How can a small helical protein grip a surface made largely of strands and loops? This site on a bacterial Ig-like domain-containing protein from Lactobacillaceae offered short polar side chains, scattered charges and a few hydrophobic groups, and any polar group buried there would need a partner to replace its water.

The target sequence: MASQASIDTKDSTLVAGPSTTWKVADNFVSATDEAGSALKLSDITVSGTVDPTKAGRYEVTYSYTDAAGNAVTKTATITVVASQASIDTKDST

The starting binder, a 71-residue minibinder: SNKKNLSPKEQLAAQYAIVSEGLKKGRSTEEIEARLRRFIRPNMVGFDEEELIEAQAKSSIRSYKRMLAAA

Folding the sequences together gives this model.
């Protein structure tokens, strides 16, 4: 039987700013343990960091270690973009 | 160069080092959790609720102990 546990995540994009926030739940979708039972975010070890005030590419990893000591790991990418002040020529006509 | 954005692997290793040291020194689970929360709070943005910080600390201890038992 392949991995007995699984984690689903999603990627996201934020605009850098002093009021921009990020929460660990934002990129977590769902997870199941080695018996197929649902895991909550409280069962997951999260690692990595995001600075939502600074443009950059950040990776956050969601991990679950099963009873046999095997880790299942999934990485989400959070892209923080600078405020987009530049705009293409409004119409190239 | 002084920057260090700890990779996810490095950050996880830092959490596990706190657990490992606590176990080696005979610290209680409560003391290990407190030390983990002191690491998590300033270093892991996105844990803006105390319950999530507490859950992360407990999860790190559980994961480390499971890996240790399997080794």

Every structure and binding outcome here was computed, with nothing measured.

## Position 59

What the S59A variant did to predicted binding, relative to the starting design, was essentially nothing. In binder helix 3, Ser59 had hydrogen-bonded to target Asp43 and Thr45, which alanine only grazed. The hydroxyl seemed dispensable here, but the edit was not kept.

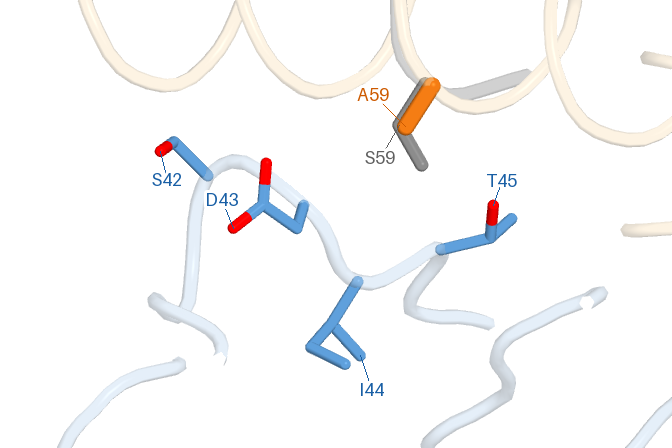
S59A beside target Ser42, Asp43, Ile44 and Thr45, with the old side chain gray, the new one orange and the target blue. Dashes in these pictures mark polar contacts in a single prediction; the text goes by what most predictions agree on, which may be fewer bonds.

## Positions 67 and 70

Introduced into the binder, M67H+A70E gave a predicted affinity that was compromised. At the end of helix 3, His67 skimmed target Thr65 as methionine had, while Glu70 settled against target Gly69. These contacts did not explain the decline.

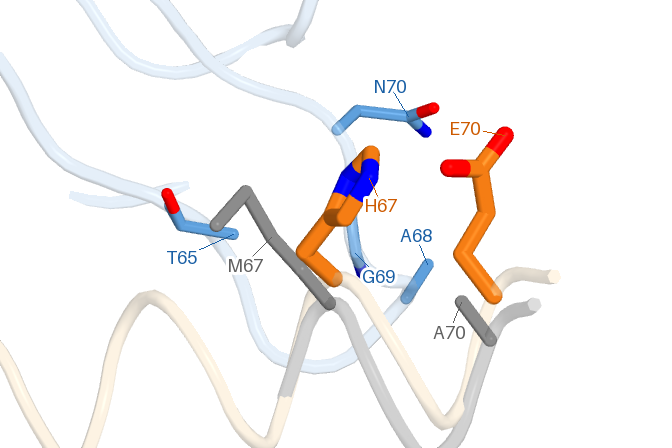
M67H+A70E near target Thr65, Ala68, Gly69 and Asn70.

## Position 48

For the D48G variant, the modelled strength of binding persisted. Glycine removed the binder loop's salt bridge to target Lys23, perhaps cheaply because water competes for exposed charges. Aspartate stayed.

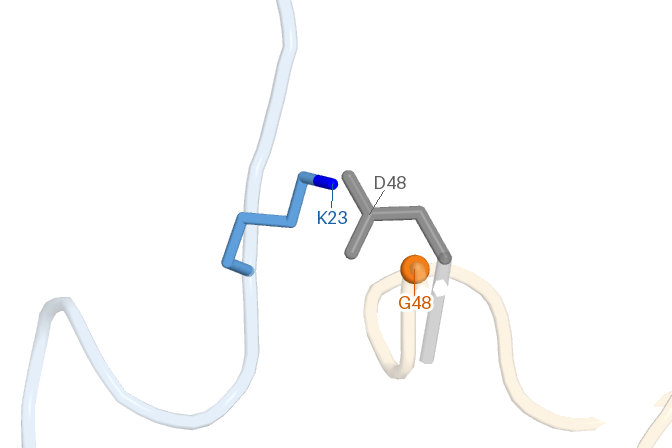
D48G beside target Lys23.

## Positions 52 and 60

It seemed from the prediction that the L52E+S60T variant bound more strongly than the running best. In helix 3, Glu52 gave up leucine's faint touch on target Val24 and Leu41, and Thr60, like serine, only brushed target Thr45. The contacts offered no clear explanation, and both edits were carried forward.

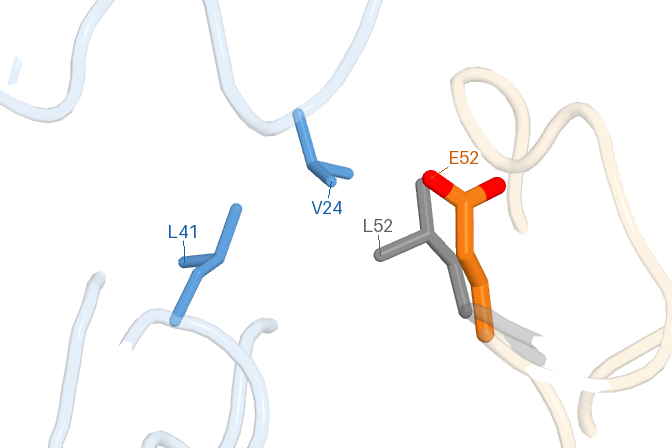
L52E near target Val24 and Leu41.

## Positions 16 and 43

What the Y16E+N43H variant did to computed binding was reduce it sharply. Glu16 in helix 1 lost tyrosine's marginal contact with target Thr65, and His43 in helix 2 remained peripheral. Binder Gln11 lost its hydrogen bond to target Thr49, but the size of the drop was unexplained.

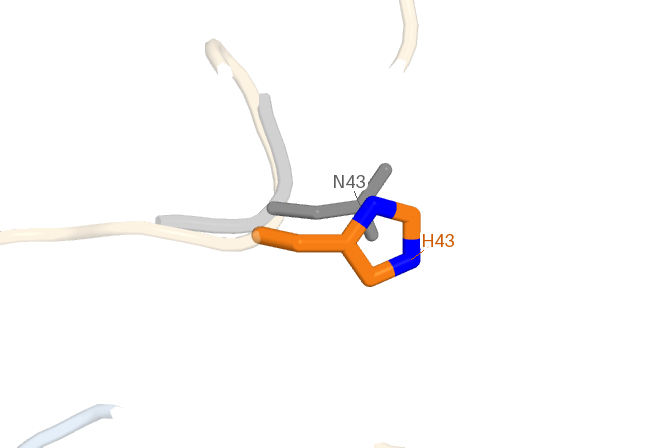
N43H, with no target residue close enough to draw.

## Positions 11 and 46

Introduced together, Q11N+G46W gave a predicted affinity that was badly compromised. In helix 1, the shorter Asn11 lost glutamine's hydrogen bonds to target Gly48 and Thr49. In the loop, Trp46 lay against target Trp22, Val24 and Gly48, but glycine's backbone bond to Val24 disappeared. Either loss could have mattered.

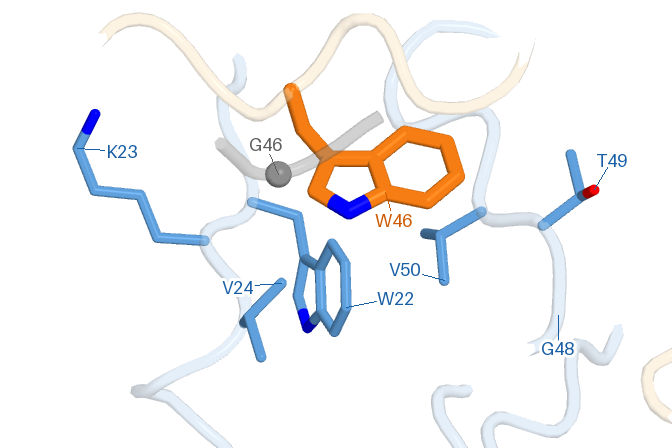
G46W among target Trp22, Lys23, Val24, Gly48, Thr49 and Val50.

## Positions 8 and 44

For the P8R+M44Q variant, the expected strength of binding shrank greatly. Arg8 added a salt bridge to target Glu59 and a hydrogen bond to target Thr61. In the loop, Gln44 traded methionine's packing on target Val46 and Ser47 for a bond to the Val46 backbone. The polar gains may not have repaid the loss of that packing or of proline's rigidity in helix 1.

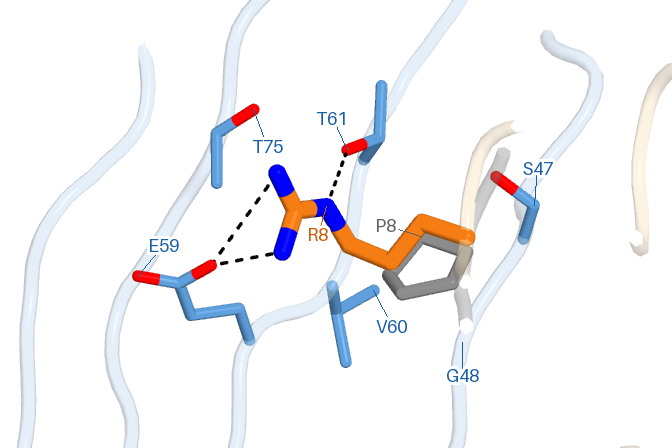
P8R with target Ser47, Gly48, Glu59, Val60, Thr61 and Thr75.

## Positions 59 and 63

The S59A+S63Q variant appeared, in the model, to bind less strongly than the running best. Ala59 dropped its hydrogen bonds to target Ile44 and Thr45, while Gln63 reached from helix 3 to bond with Thr45 and the nearby target backbone. The earlier tolerance of alanine cast suspicion on glutamine, although the background had since changed.

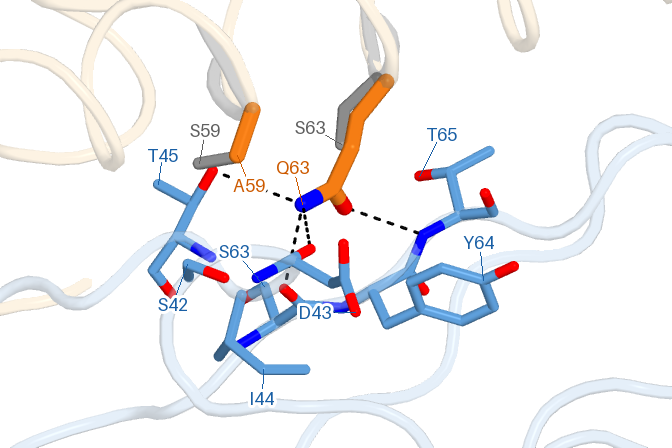
S59A+S63Q facing target Ser42 to Thr45 and Ser63 to Thr65.

## Positions 12 and 66

What the L12Q+R66A variant did to predicted binding was reduce it. Position 12 in helix 1 remained marginal. In helix 3, Arg66 had hydrogen-bonded to target Tyr64 and Thr65 and rested along Thr65 to Ala67. Alanine could not reach so far, and binder Arg62 took over the bonds, apparently without compensating fully.

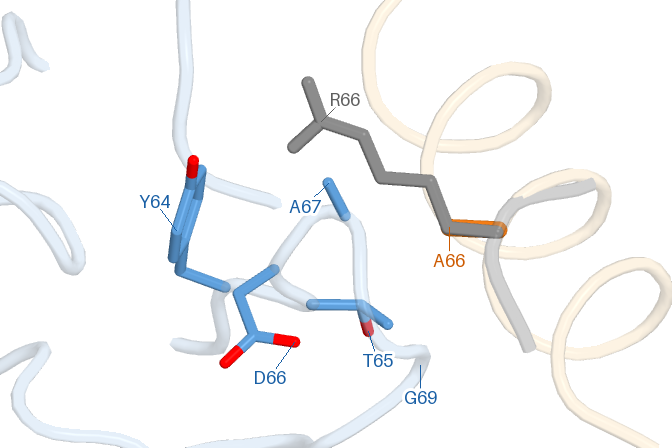
R66A near target Tyr64 to Ala67 and Gly69.

## Position 68

Introduced into helix 3, L68V gave a computed affinity that was conserved. Neither side chain made a lasting contact with the target, and leucine was retained.

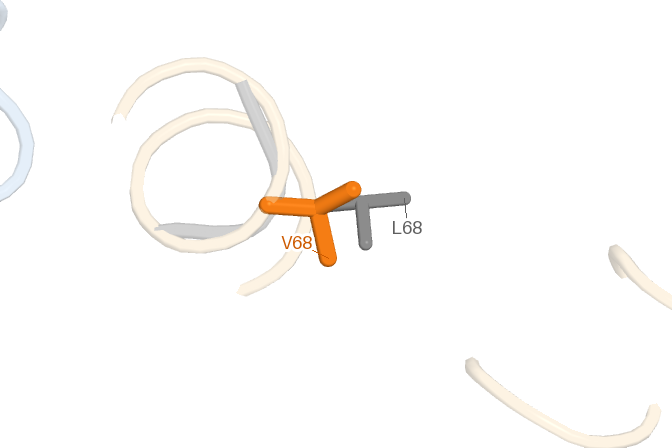
L68V, with no target residue in drawing range.

## Position 42

For the P42A variant, the predicted strength of binding grew. Neither residue engaged the target from helix 2, but binder Val45 now packed against target Trp22, and binder Ser59 regained backbone partners at target Asp43 and Thr45. Removing proline's constraint may have let the neighbouring loop settle. This became the running best.

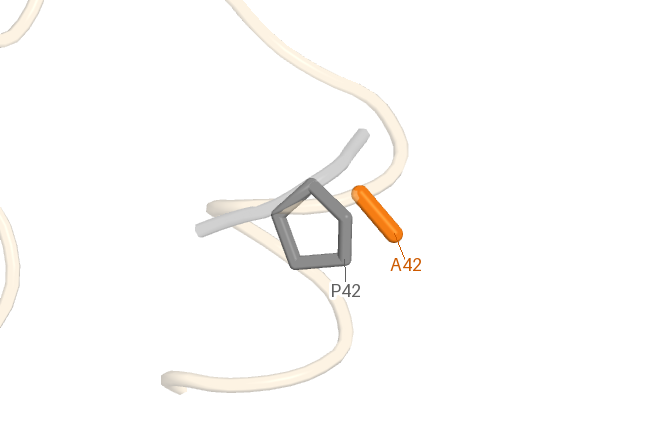
P42A, with no target residue near enough to show.

## Positions 15 and 63

It seemed that the Q15Y+S63L variant bound far less strongly than the running best, and the prediction found no reliable binding arrangement. Binder Gln15 had lightly touched target Thr45 to Ser47, and binder Ser63 had grazed target Thr45 and Thr65. Bulky, less polar replacements may have fitted poorly among these hydroxyls.

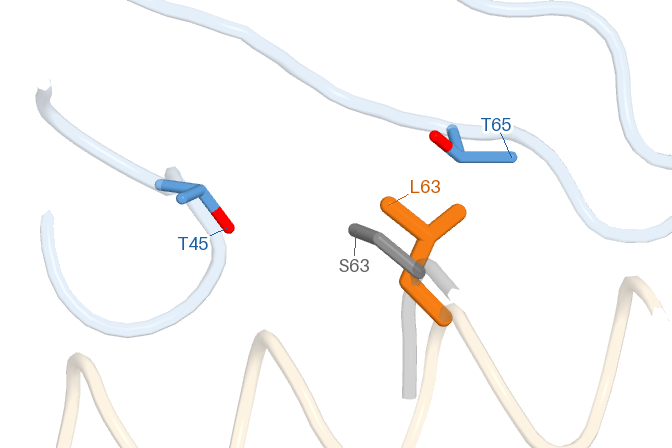
S63L laid onto the earlier design's pose, beside target Thr45 and Thr65.

## Positions 43 and 67

What the N43G+M67I variant did to modelled binding was reduce it. Both positions gained contact: Gly43 made a backbone hydrogen bond to target Thr49, and Ile67 leaned on target Thr65. The cost may have been internal, since glycine and branched isoleucine can both weaken helices.

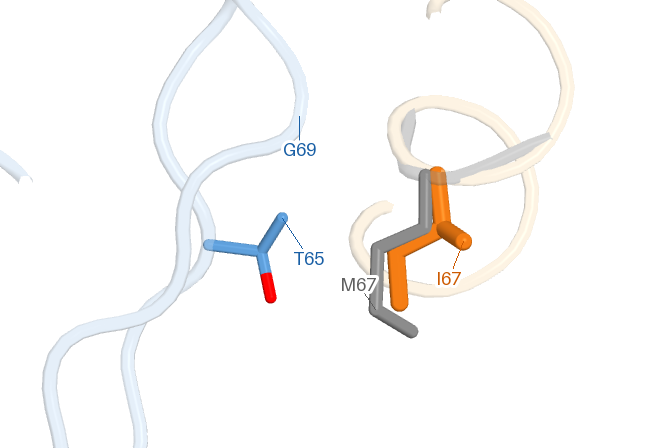
M67I near target Thr65 and Gly69.

## Position 66

Introduced alone, R66G gave a predicted affinity that was compromised. Arginine's hydrogen bonds to target Tyr64 and Thr65 vanished, along with its packing. This isolated the position's importance, though glycine may also have loosened helix 3.

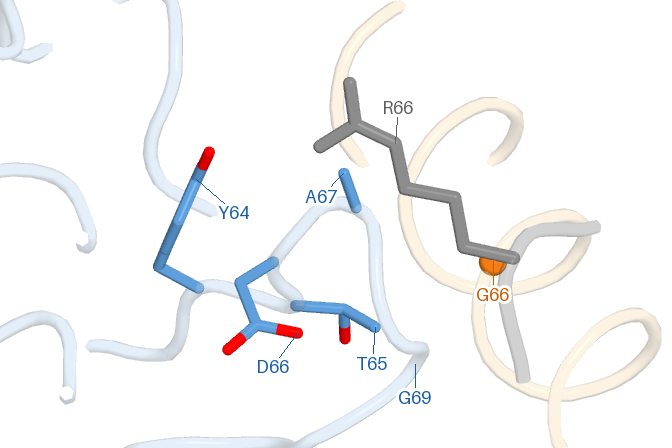
R66G beside target Tyr64 to Ala67 and Gly69.

## Positions 63 and 67

For the S63N+M67T variant, the computed strength of binding persisted. Where the old residues had made only light contact, Asn63 hydrogen-bonded to target Asp43, Thr45 and Thr65, and Thr67 to Thr65. Binder Ser59 meanwhile lost bonds to the Asp43 and Thr45 backbone, suggesting an even trade. Neither edit was kept.

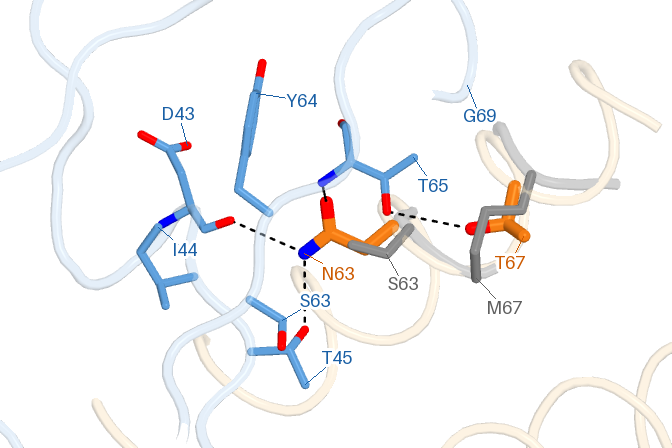
S63N+M67T with target Asp43 to Thr45, Ser63 to Thr65 and Gly69.

## Positions 46 and 59

The G46M+S59T variant seemed, as modelled, to bind much less strongly than the running best. Like tryptophan before it, Met46 gained packing around target Trp22 but lost the backbone bond to target Val24. Thr59 kept its bond to target Asp43 but merely pressed against Ile44 and Thr45. Crowding at either site was plausible.

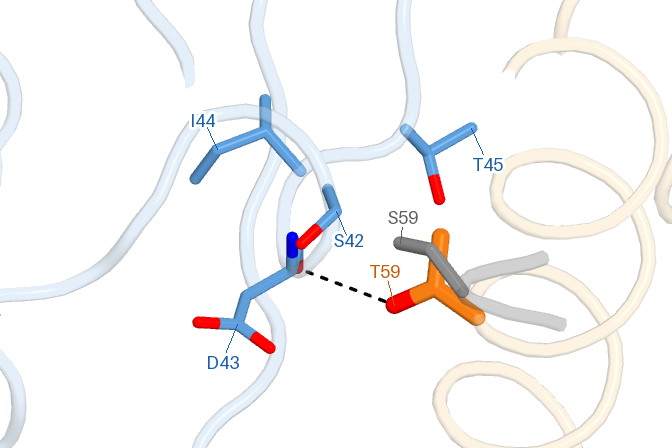
S59T against target Ser42, Asp43, Ile44 and Thr45.

## Positions 15 and 49

What the Q15R+E49D variant did to predicted binding was improve it. Arg15 reached from helix 1 to hydrogen-bond with target Ser47 and the Val46 backbone, which glutamine had only brushed. In the loop, Asp49 formed a salt bridge with target Lys23 that glutamate had not, and binder Val45 paired its backbone with target Val50. Both edits were carried forward, their separate contributions unknown.

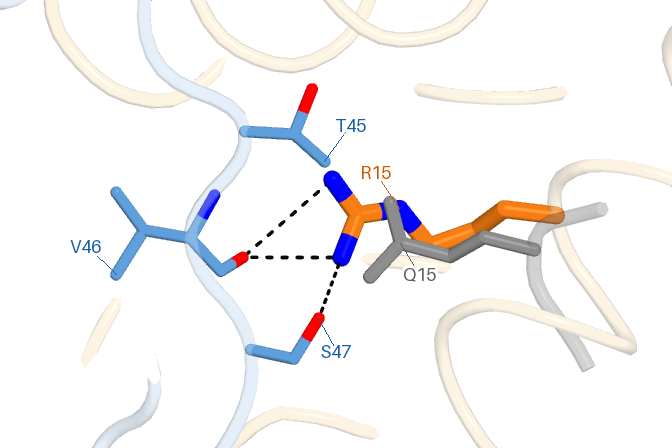
Q15R beside target Thr45, Val46 and Ser47.

## Position 56

Introduced into helix 3, Q56L gave an expected affinity that was severely compromised. Leucine preserved glutamine's packing on target Thr45 and Val46 but could not hydrogen-bond to the backbone of target Ile44 and Val46. Covering those polar groups without satisfying them probably carried the cost.

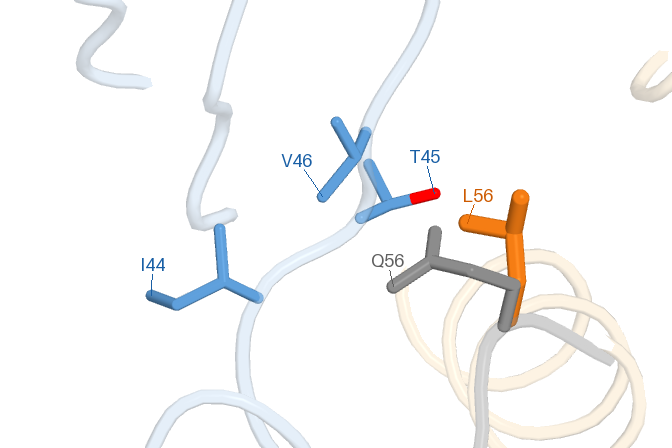
Q56L facing target Ile44, Thr45 and Val46.

## Positions 46 and 66

For the G46P+R66Q variant, the predicted strength of binding shrank steeply. Binder Gly46 was by now only lightly in contact, but with proline there, binder Val45 lost its hold on target Thr49 to Asp51, suggesting a distorted loop. Gln66 still lay on target Thr65 but ceded arginine's hydrogen bonds to binder Arg62.

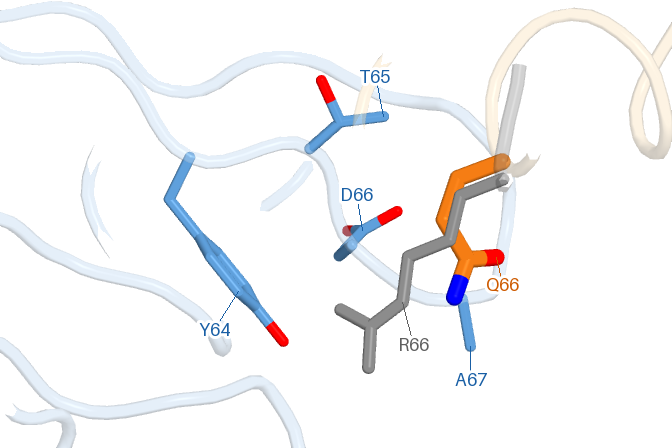
R66Q near target Tyr64, Thr65, Asp66 and Ala67.

## What this target wanted

The best design overall combined Q15R+P42A+E49D+L52E+S60T, and was predicted, with a confidently modelled interface, to bind far better than the start.

Its sequence: SNKKNLSPKEQLAARYAIVSEGLKKGRSTEEIEARLRRFIRANMVGFDDEEEIEAQAKSTIRSYKRMLAAA

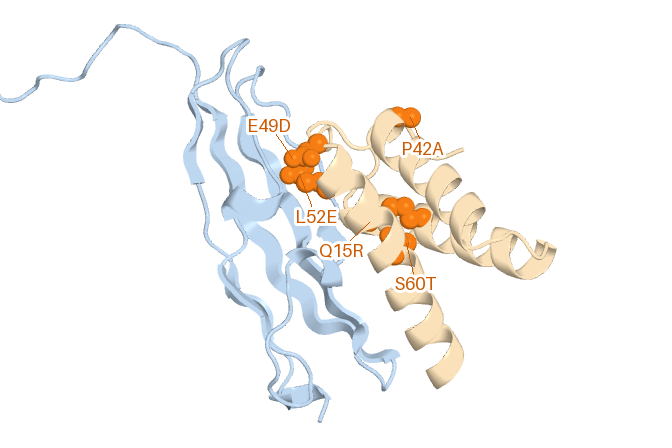
The final complex, with the target pale blue, the binder pale orange and the changed side chains as orange spheres.

The predictions favored polar side chains able to reach the target's backbone from Ile44 to Gly48. The clearest case was binder Gln56, joined in the final design by Gln11, Arg15 and a small residue at 59. Binder Arg66 supplied a long hydrogen-bond donor for target Tyr64 and Thr65, while binder Arg62 and Asp49 paired with target Asp43 and Lys23, respectively.

Nonpolar packing came from binder Pro8 on target Ser47 and Gly48, binder Val45 on target Thr49 and Asp51, and binder Phe47 on target Trp22, Val24 and Val46. The models also preferred alanine to proline at binder position 42.

They argued against a hydrocarbon side chain at binder position 56 and against shortening Arg66. Replacing binder Gly46 or putting a large residue at binder position 63 also looked unwise, though those edits were only tested in pairs. Extra contacts alone were no guarantee of stronger predicted binding.